# Nanobody changes against the Prevotella toxin RelE

Target, the addiction module toxin RelE from Prevotella: MVTFNYTEEFLRQAKRLAKRYRSLADDINDLQYELMKNPEAGVSLGGGKRKIRLGVKSKGGGKRGGLRIITLNVVIETTDTCINLLTIYDKKEIKNVSEEYINQIIRSLK

Starting binder, a nanobody numbered sequentially along its chain: QVQLQESGGGLVQAGGSLRLSCAASGRTFSIYTMGWFRQAPGKEREFVAAIRLSSGSTYDADSVKGRFAISRDNAKNTVYLQMNSLKPEDTAVYYCAADTNEFSIGLGGNADYWGQGTQVTVSS

Every structure and binding outcome here is computed rather than measured.

## CDR3 and CDR2 at the target's helices and first strand

How would predicted binding shift if the binder took on F103Y? It would likely weaken against the reference, the best design so far, which here is the starting nanobody. In CDR3, F103 nestles among the target's helical A14, K15, A18, A25 and I28, while its backbone hydrogen-bonds to N29 and Q32. Tyrosine trades those bonds for one to target Y6, and loses K15 and A18 while reaching L11. Its hydroxyl may fit poorly in this largely nonpolar pocket.

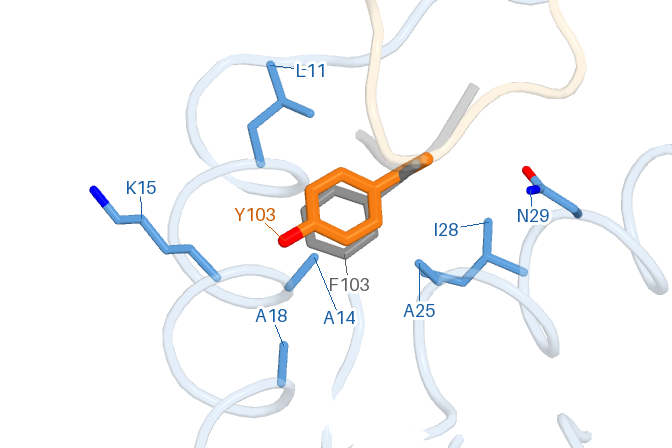
F103Y near target L11, A14, A25 and I28, with the old side chain gray, the new one orange and target residues blue. The close-ups each come from a single predicted structure, whose polar contacts are dashed; the text follows the consensus of the predictions, so the two can differ.

Would you expect G108I to help the binder engage the target? No, it should hinder engagement. G108, in CDR3, only grazes target M1 through F4. With isoleucine the binder has no reliable pose, so crowding is only a possible explanation.

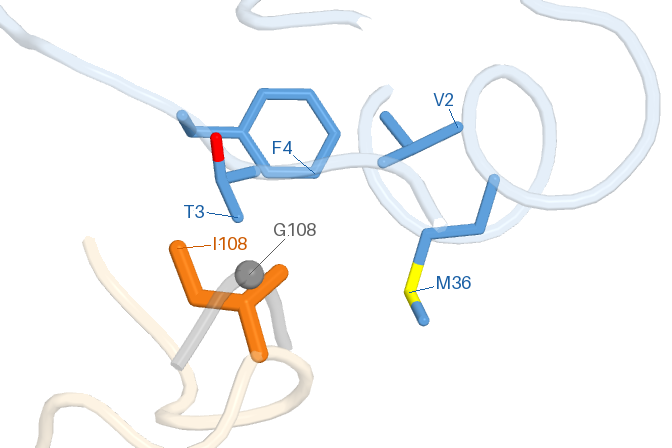
G108I beside target V2, T3, F4 and M36.

Would the F103H variant be predicted to bind more weakly than the reference, or more strongly? Much more weakly, most likely. No dependable pose emerges. Histidine keeps a ring, but a smaller, polar one probably suits the pocket around target A14 and I28 poorly.

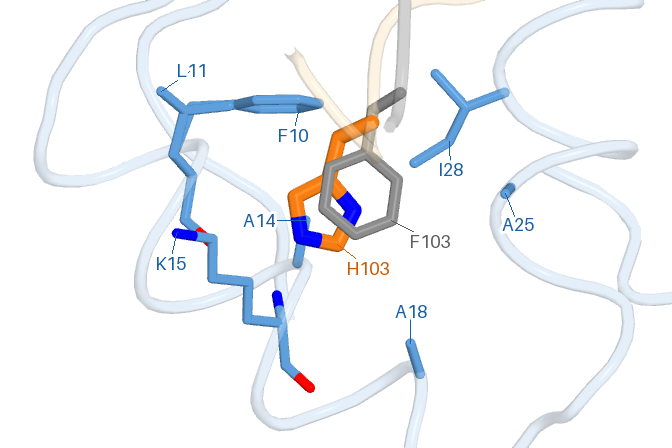
F103H laid onto the earlier design's pose, near target A14, K15, A25 and I28.

Is F103L a predicted upgrade for binding? No, it is a downgrade. The pose is uncertain, but since leucine is also nonpolar, the pocket may need phenylalanine's size and flat shape as well.

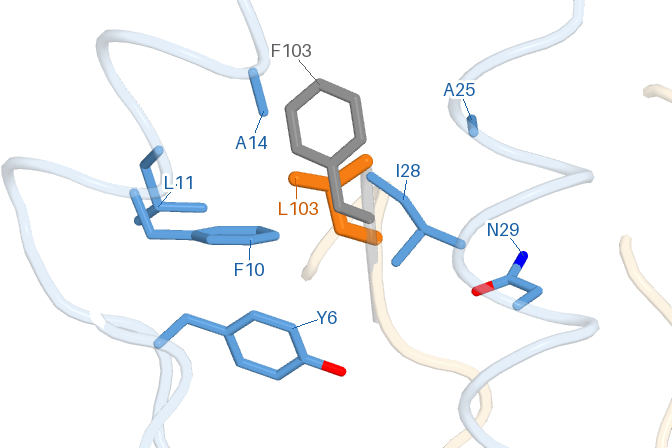
F103L near target L11, A14, A25 and I28.

Is the Y59D variant predicted to be the better binder? No, it is predicted to be far worse. Y59, in CDR2, lies against target N29, D30 and Y33 and hydrogen-bonds to D30. The variant cannot be placed reliably; aspartate removes the ring and could be repelled by D30.

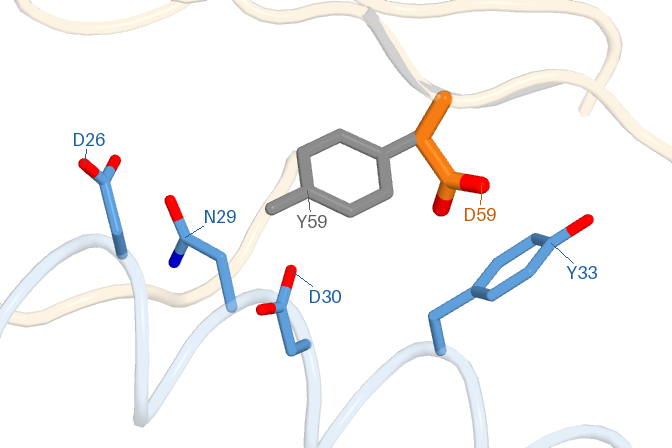
Y59D laid onto the earlier design's pose, near target D26, N29, D30 and Y33.

With G108Y, would the binder be expected to hold on more firmly? No, less firmly. Glycine at least brushes the target's first strand, whereas tyrosine makes no lasting contact, apparently adding bulk without useful packing.

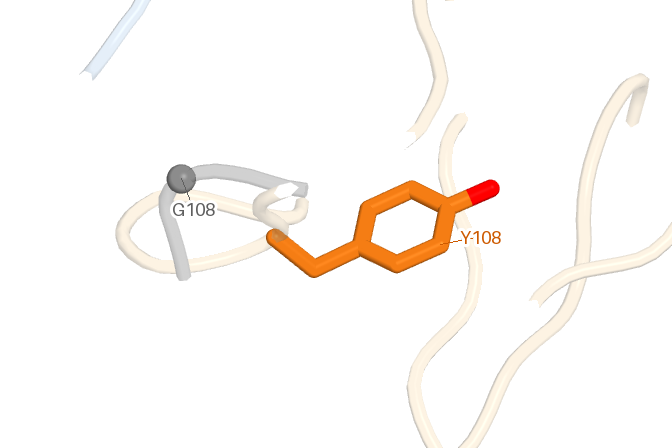
G108Y, with the old binder laid onto the new pose and no target residue close enough to draw.

How would modelled binding shift with G108V? It would probably weaken, and the pose is unreliable. Even this smaller side chain fares poorly, suggesting that the loop needs glycine's compactness or backbone freedom beside the strand.

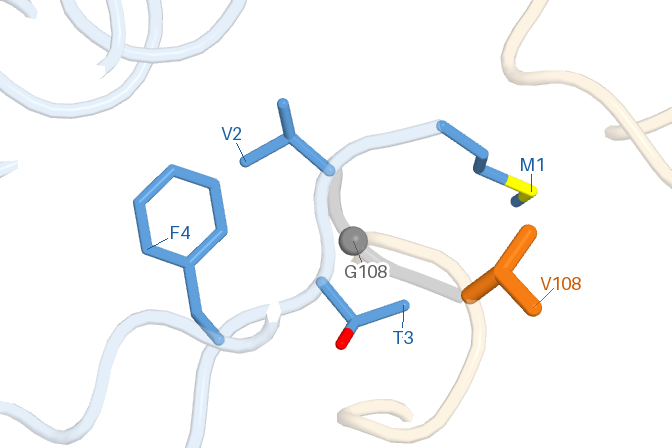
G108V laid onto the earlier design's pose, beside target M1, V2, T3 and F4.

Would you expect Y59S to help engagement? No, it should hinder it greatly. No trustworthy pose results. Serine keeps a hydroxyl but is probably too short to replace tyrosine's bond to target D30 or its packing on Y33.

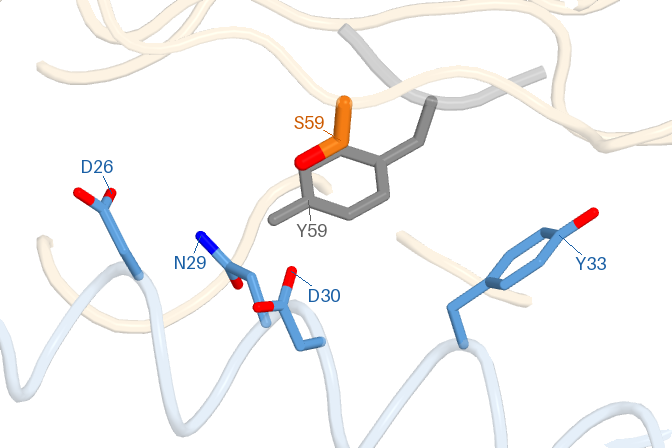
Y59S near target D26, N29, D30 and Y33.

Would the Y59A variant be expected to bind more weakly or more strongly? More weakly, most likely. All three replacements lack the ring, pointing to lost packing and reach as a shared cost. With the pose again uncertain, contacts cannot explain why alanine suffers less than serine.

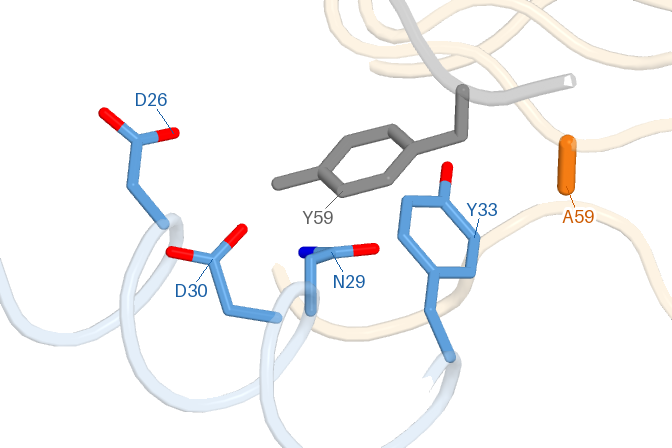
Y59A near target D26, N29, D30 and Y33.

Is F103D a predicted upgrade? No, it is a large downgrade, with no credible pose. Burying a charge beside target A14, A25 and I28 would be costly, which fits the two most polar replacements faring worst here.

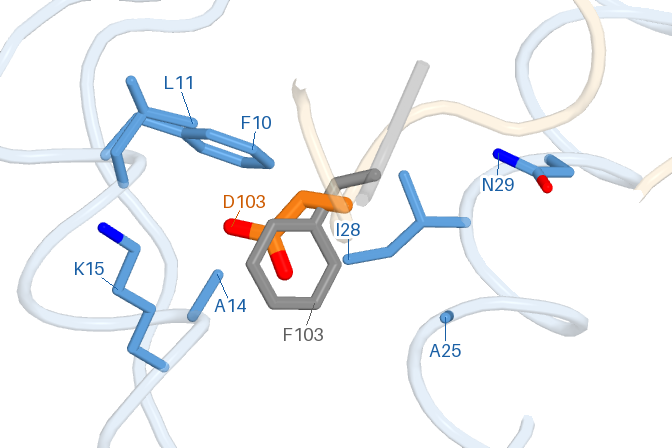
F103D laid onto the earlier design's pose, near target A14, K15, A25 and I28.

## Around the rim of the interface

Is the S57G variant predicted to bind better? No, it is predicted to be comparable, so the reference stays. S57, in CDR2, only skims target D26, and glycine makes no steady contact. The binder's framework F47 also loses its packing on target M36, suggesting that neither contact matters much.

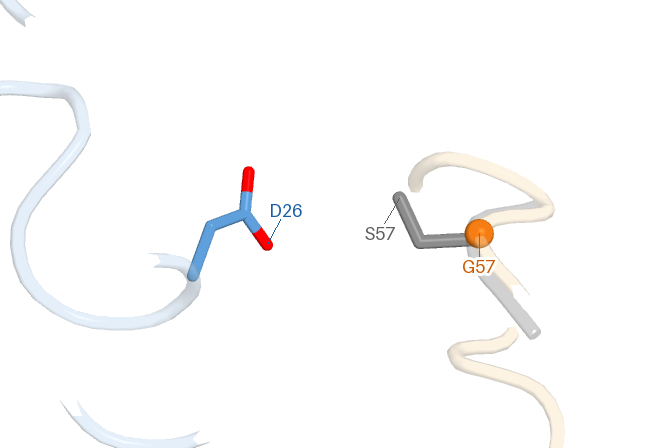
S57G near target D26.

With I105V, would the binder be expected to grip more firmly? No, less firmly. I105, in CDR3, rests on target N29. The shorter valine keeps that contact and adds target Y33, which binder F47 now touches too. These gains do not explain the decline: more contacts need not mean a better fit.

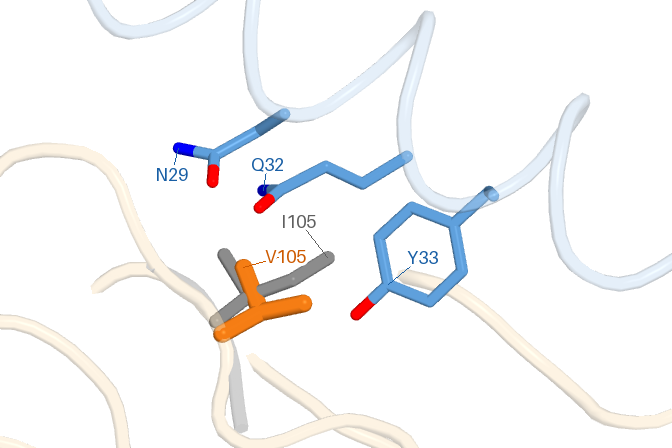
I105V near target N29, Q32 and Y33.

## CDR1 and the edges of the other loops

How would predicted binding shift if the binder took on Y32K? It would probably strengthen, and this variant becomes the reference. Neither residue at this CDR1 position touches the target steadily. Elsewhere, binder F103 gains packing and a backbone hydrogen bond with target Y6, while binder S104 loses its bond to Y6. The benefit seems indirect, perhaps through how CDR3 settles.

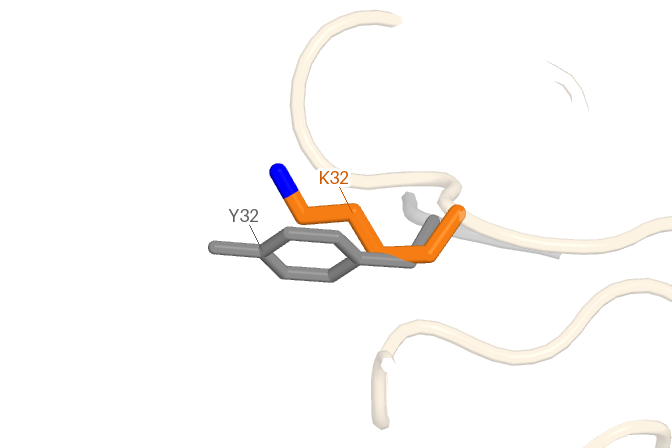
Y32K, with no target residue close enough to draw.

Would you expect N110T to help engagement? No, predicted engagement seems unaffected, and the change is not kept. N110, in CDR3, hydrogen-bonds to the backbone of target F4, which threonine merely grazes. Binder F103 also loses its packing on target Y6. Both contacts appear dispensable.

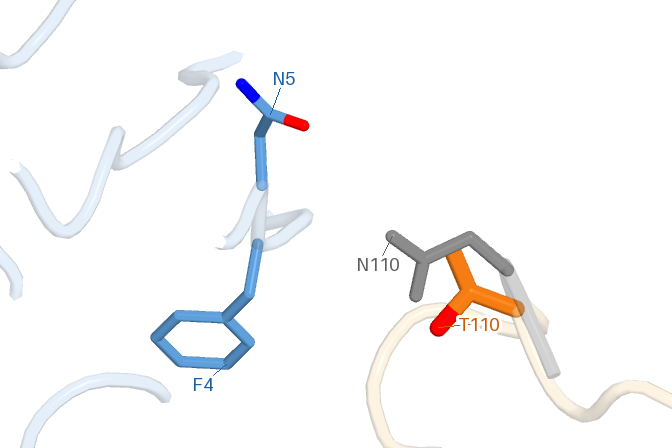
N110T beside target F4 and N5.

Would the S55K variant be predicted to bind more weakly or more strongly? Far more weakly, most likely. In the reference, S55 in CDR2 hydrogen-bonds to target D26. Lysine might seem a natural partner for that acid, but it reaches the backbone of target R22 instead. Backbone bonds from binder F103 to target Y6 and binder I105 to target Q32 also disappear. A short hydrogen-bond donor seems to fit better.

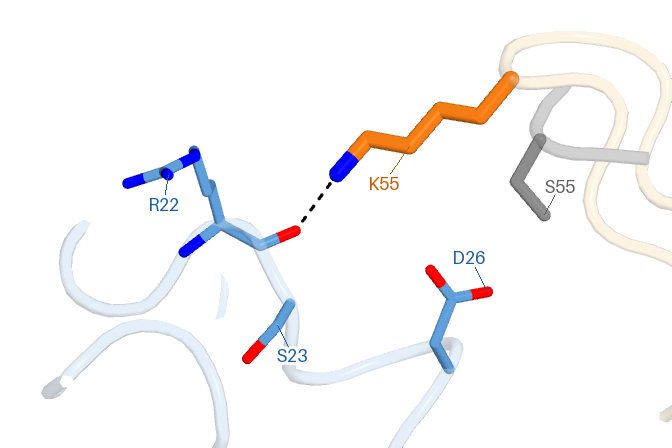
S55K near target R22, S23 and D26.

## The CDR3 backbone and the surrounding side chains

Is G106P a predicted upgrade? Yes, a large one, and it joins Y32K in the reference. G106 brushes target Q32, while proline has no persistent contact. Binder R52 gains a hydrogen bond to target N29, although binder F103 loses its Y6 contacts and binder I105 its backbone bond to Q32. Proline restricts the backbone, so it may hold CDR3 in a favorable shape; the contacts alone do not account for the gain.

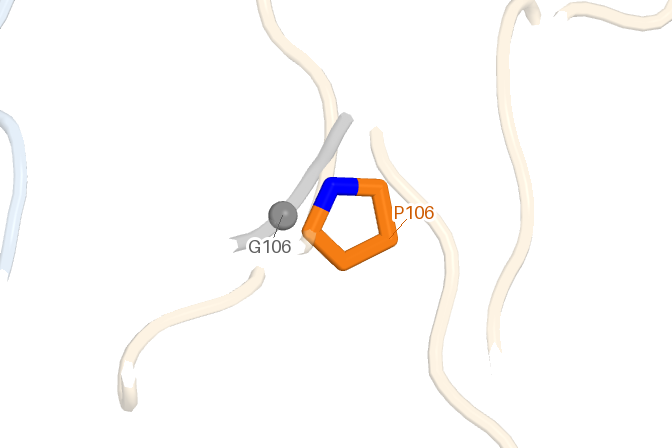
G106P, with no target residue near enough to be shown.

Is the R52I variant predicted to bind better? No, far worse. R52, in CDR2, packs against target A25, forms a salt bridge with D26 and hydrogen-bonds to N29. Isoleucine only leans on D26 and N29. The backbone bond to N29 passes from binder F103 to E102 and I105, and F103 bonds to target Q32 instead. This rearrangement apparently cannot replace arginine's charge and reach.

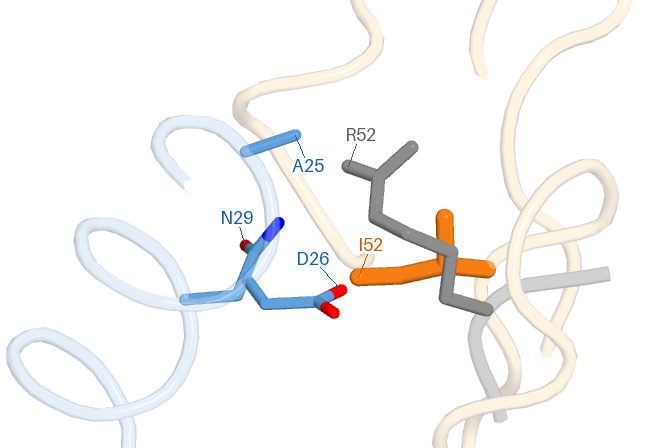
R52I near target A25, D26 and N29.

With G109S, would the binder be expected to hold on more firmly? No, about as firmly as before, so glycine stays. G109, in CDR3, makes a backbone-to-backbone hydrogen bond with target V2, whereas serine packs against M1. The exchange appears roughly even.

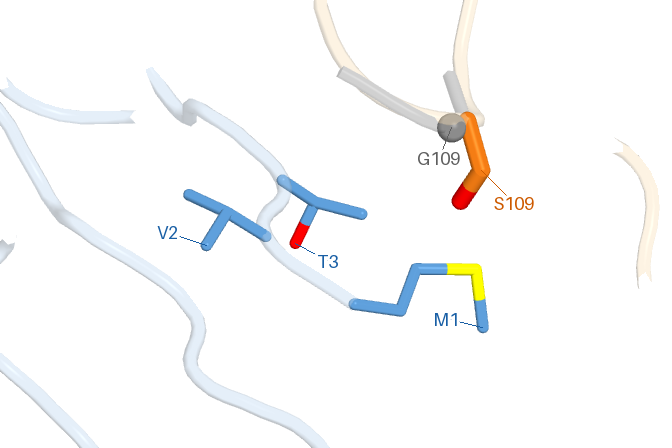
G109S beside target M1, V2 and T3.

How would computed binding shift with L107F? It would likely weaken. L107, in CDR3, fits against target Q32, Y33 and M36, but phenylalanine keeps only a glancing touch on M36. The larger, rigid ring probably cannot settle where leucine does.

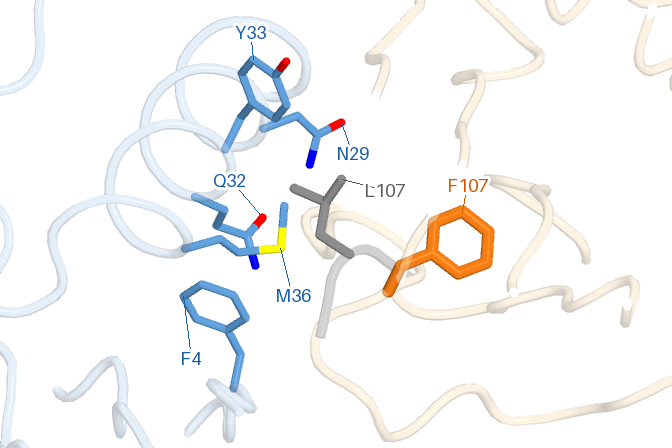
L107F near target Q32, Y33 and M36.

## What this target wants from a binder

The best design overall carries Y32K/G106P. It is predicted to bind far better than the starting nanobody, and its interface is modelled with confidence.

Its sequence is: QVQLQESGGGLVQAGGSLRLSCAASGRTFSIKTMGWFRQAPGKEREFVAAIRLSSGSTYDADSVKGRFAISRDNAKNTVYLQMNSLKPEDTAVYYCAADTNEFSIPLGGNADYWGQGTQVTVSS

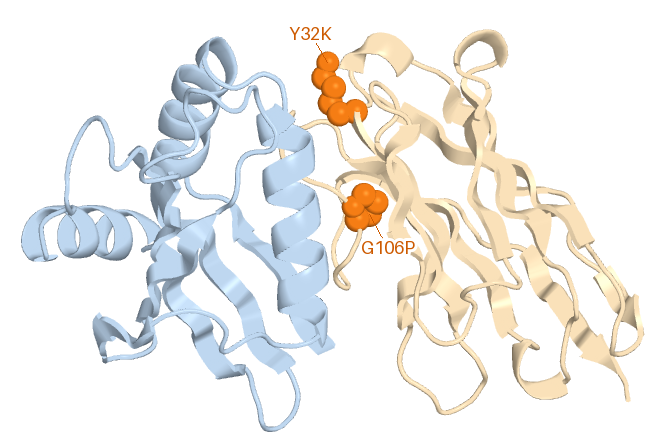
The final complex, with the target pale blue, the binder pale orange and the side chains changed by Y32K/G106P as orange spheres.

The predictions favor phenylalanine at binder position 103, filling the pocket formed by target A14, K15, A18, A25 and I28. Along the target helix from D26 to M36, they favor binder R52 for a salt bridge to D26, the short S55 for a hydrogen bond to the same acid, and Y59 for both packing and a bond to D30. Binder I105 and L107 supply aliphatic side chains whose size seems to matter. Framework D62 also pairs with target K37, though no trial tests it.

Away from steady contact, the predictions favor lysine at binder position 32 and proline at 106, possibly for their effect on loop shape, and they prefer glycine at 108. Positions 57, 109 and 110 each tolerate the one small replacement tried. The changes to avoid are polar or smaller residues at 103, loss of the ring at 59 or the arginine at 52, a long lysine at 55, a shorter side chain at 105, and extra bulk at 107 or 108.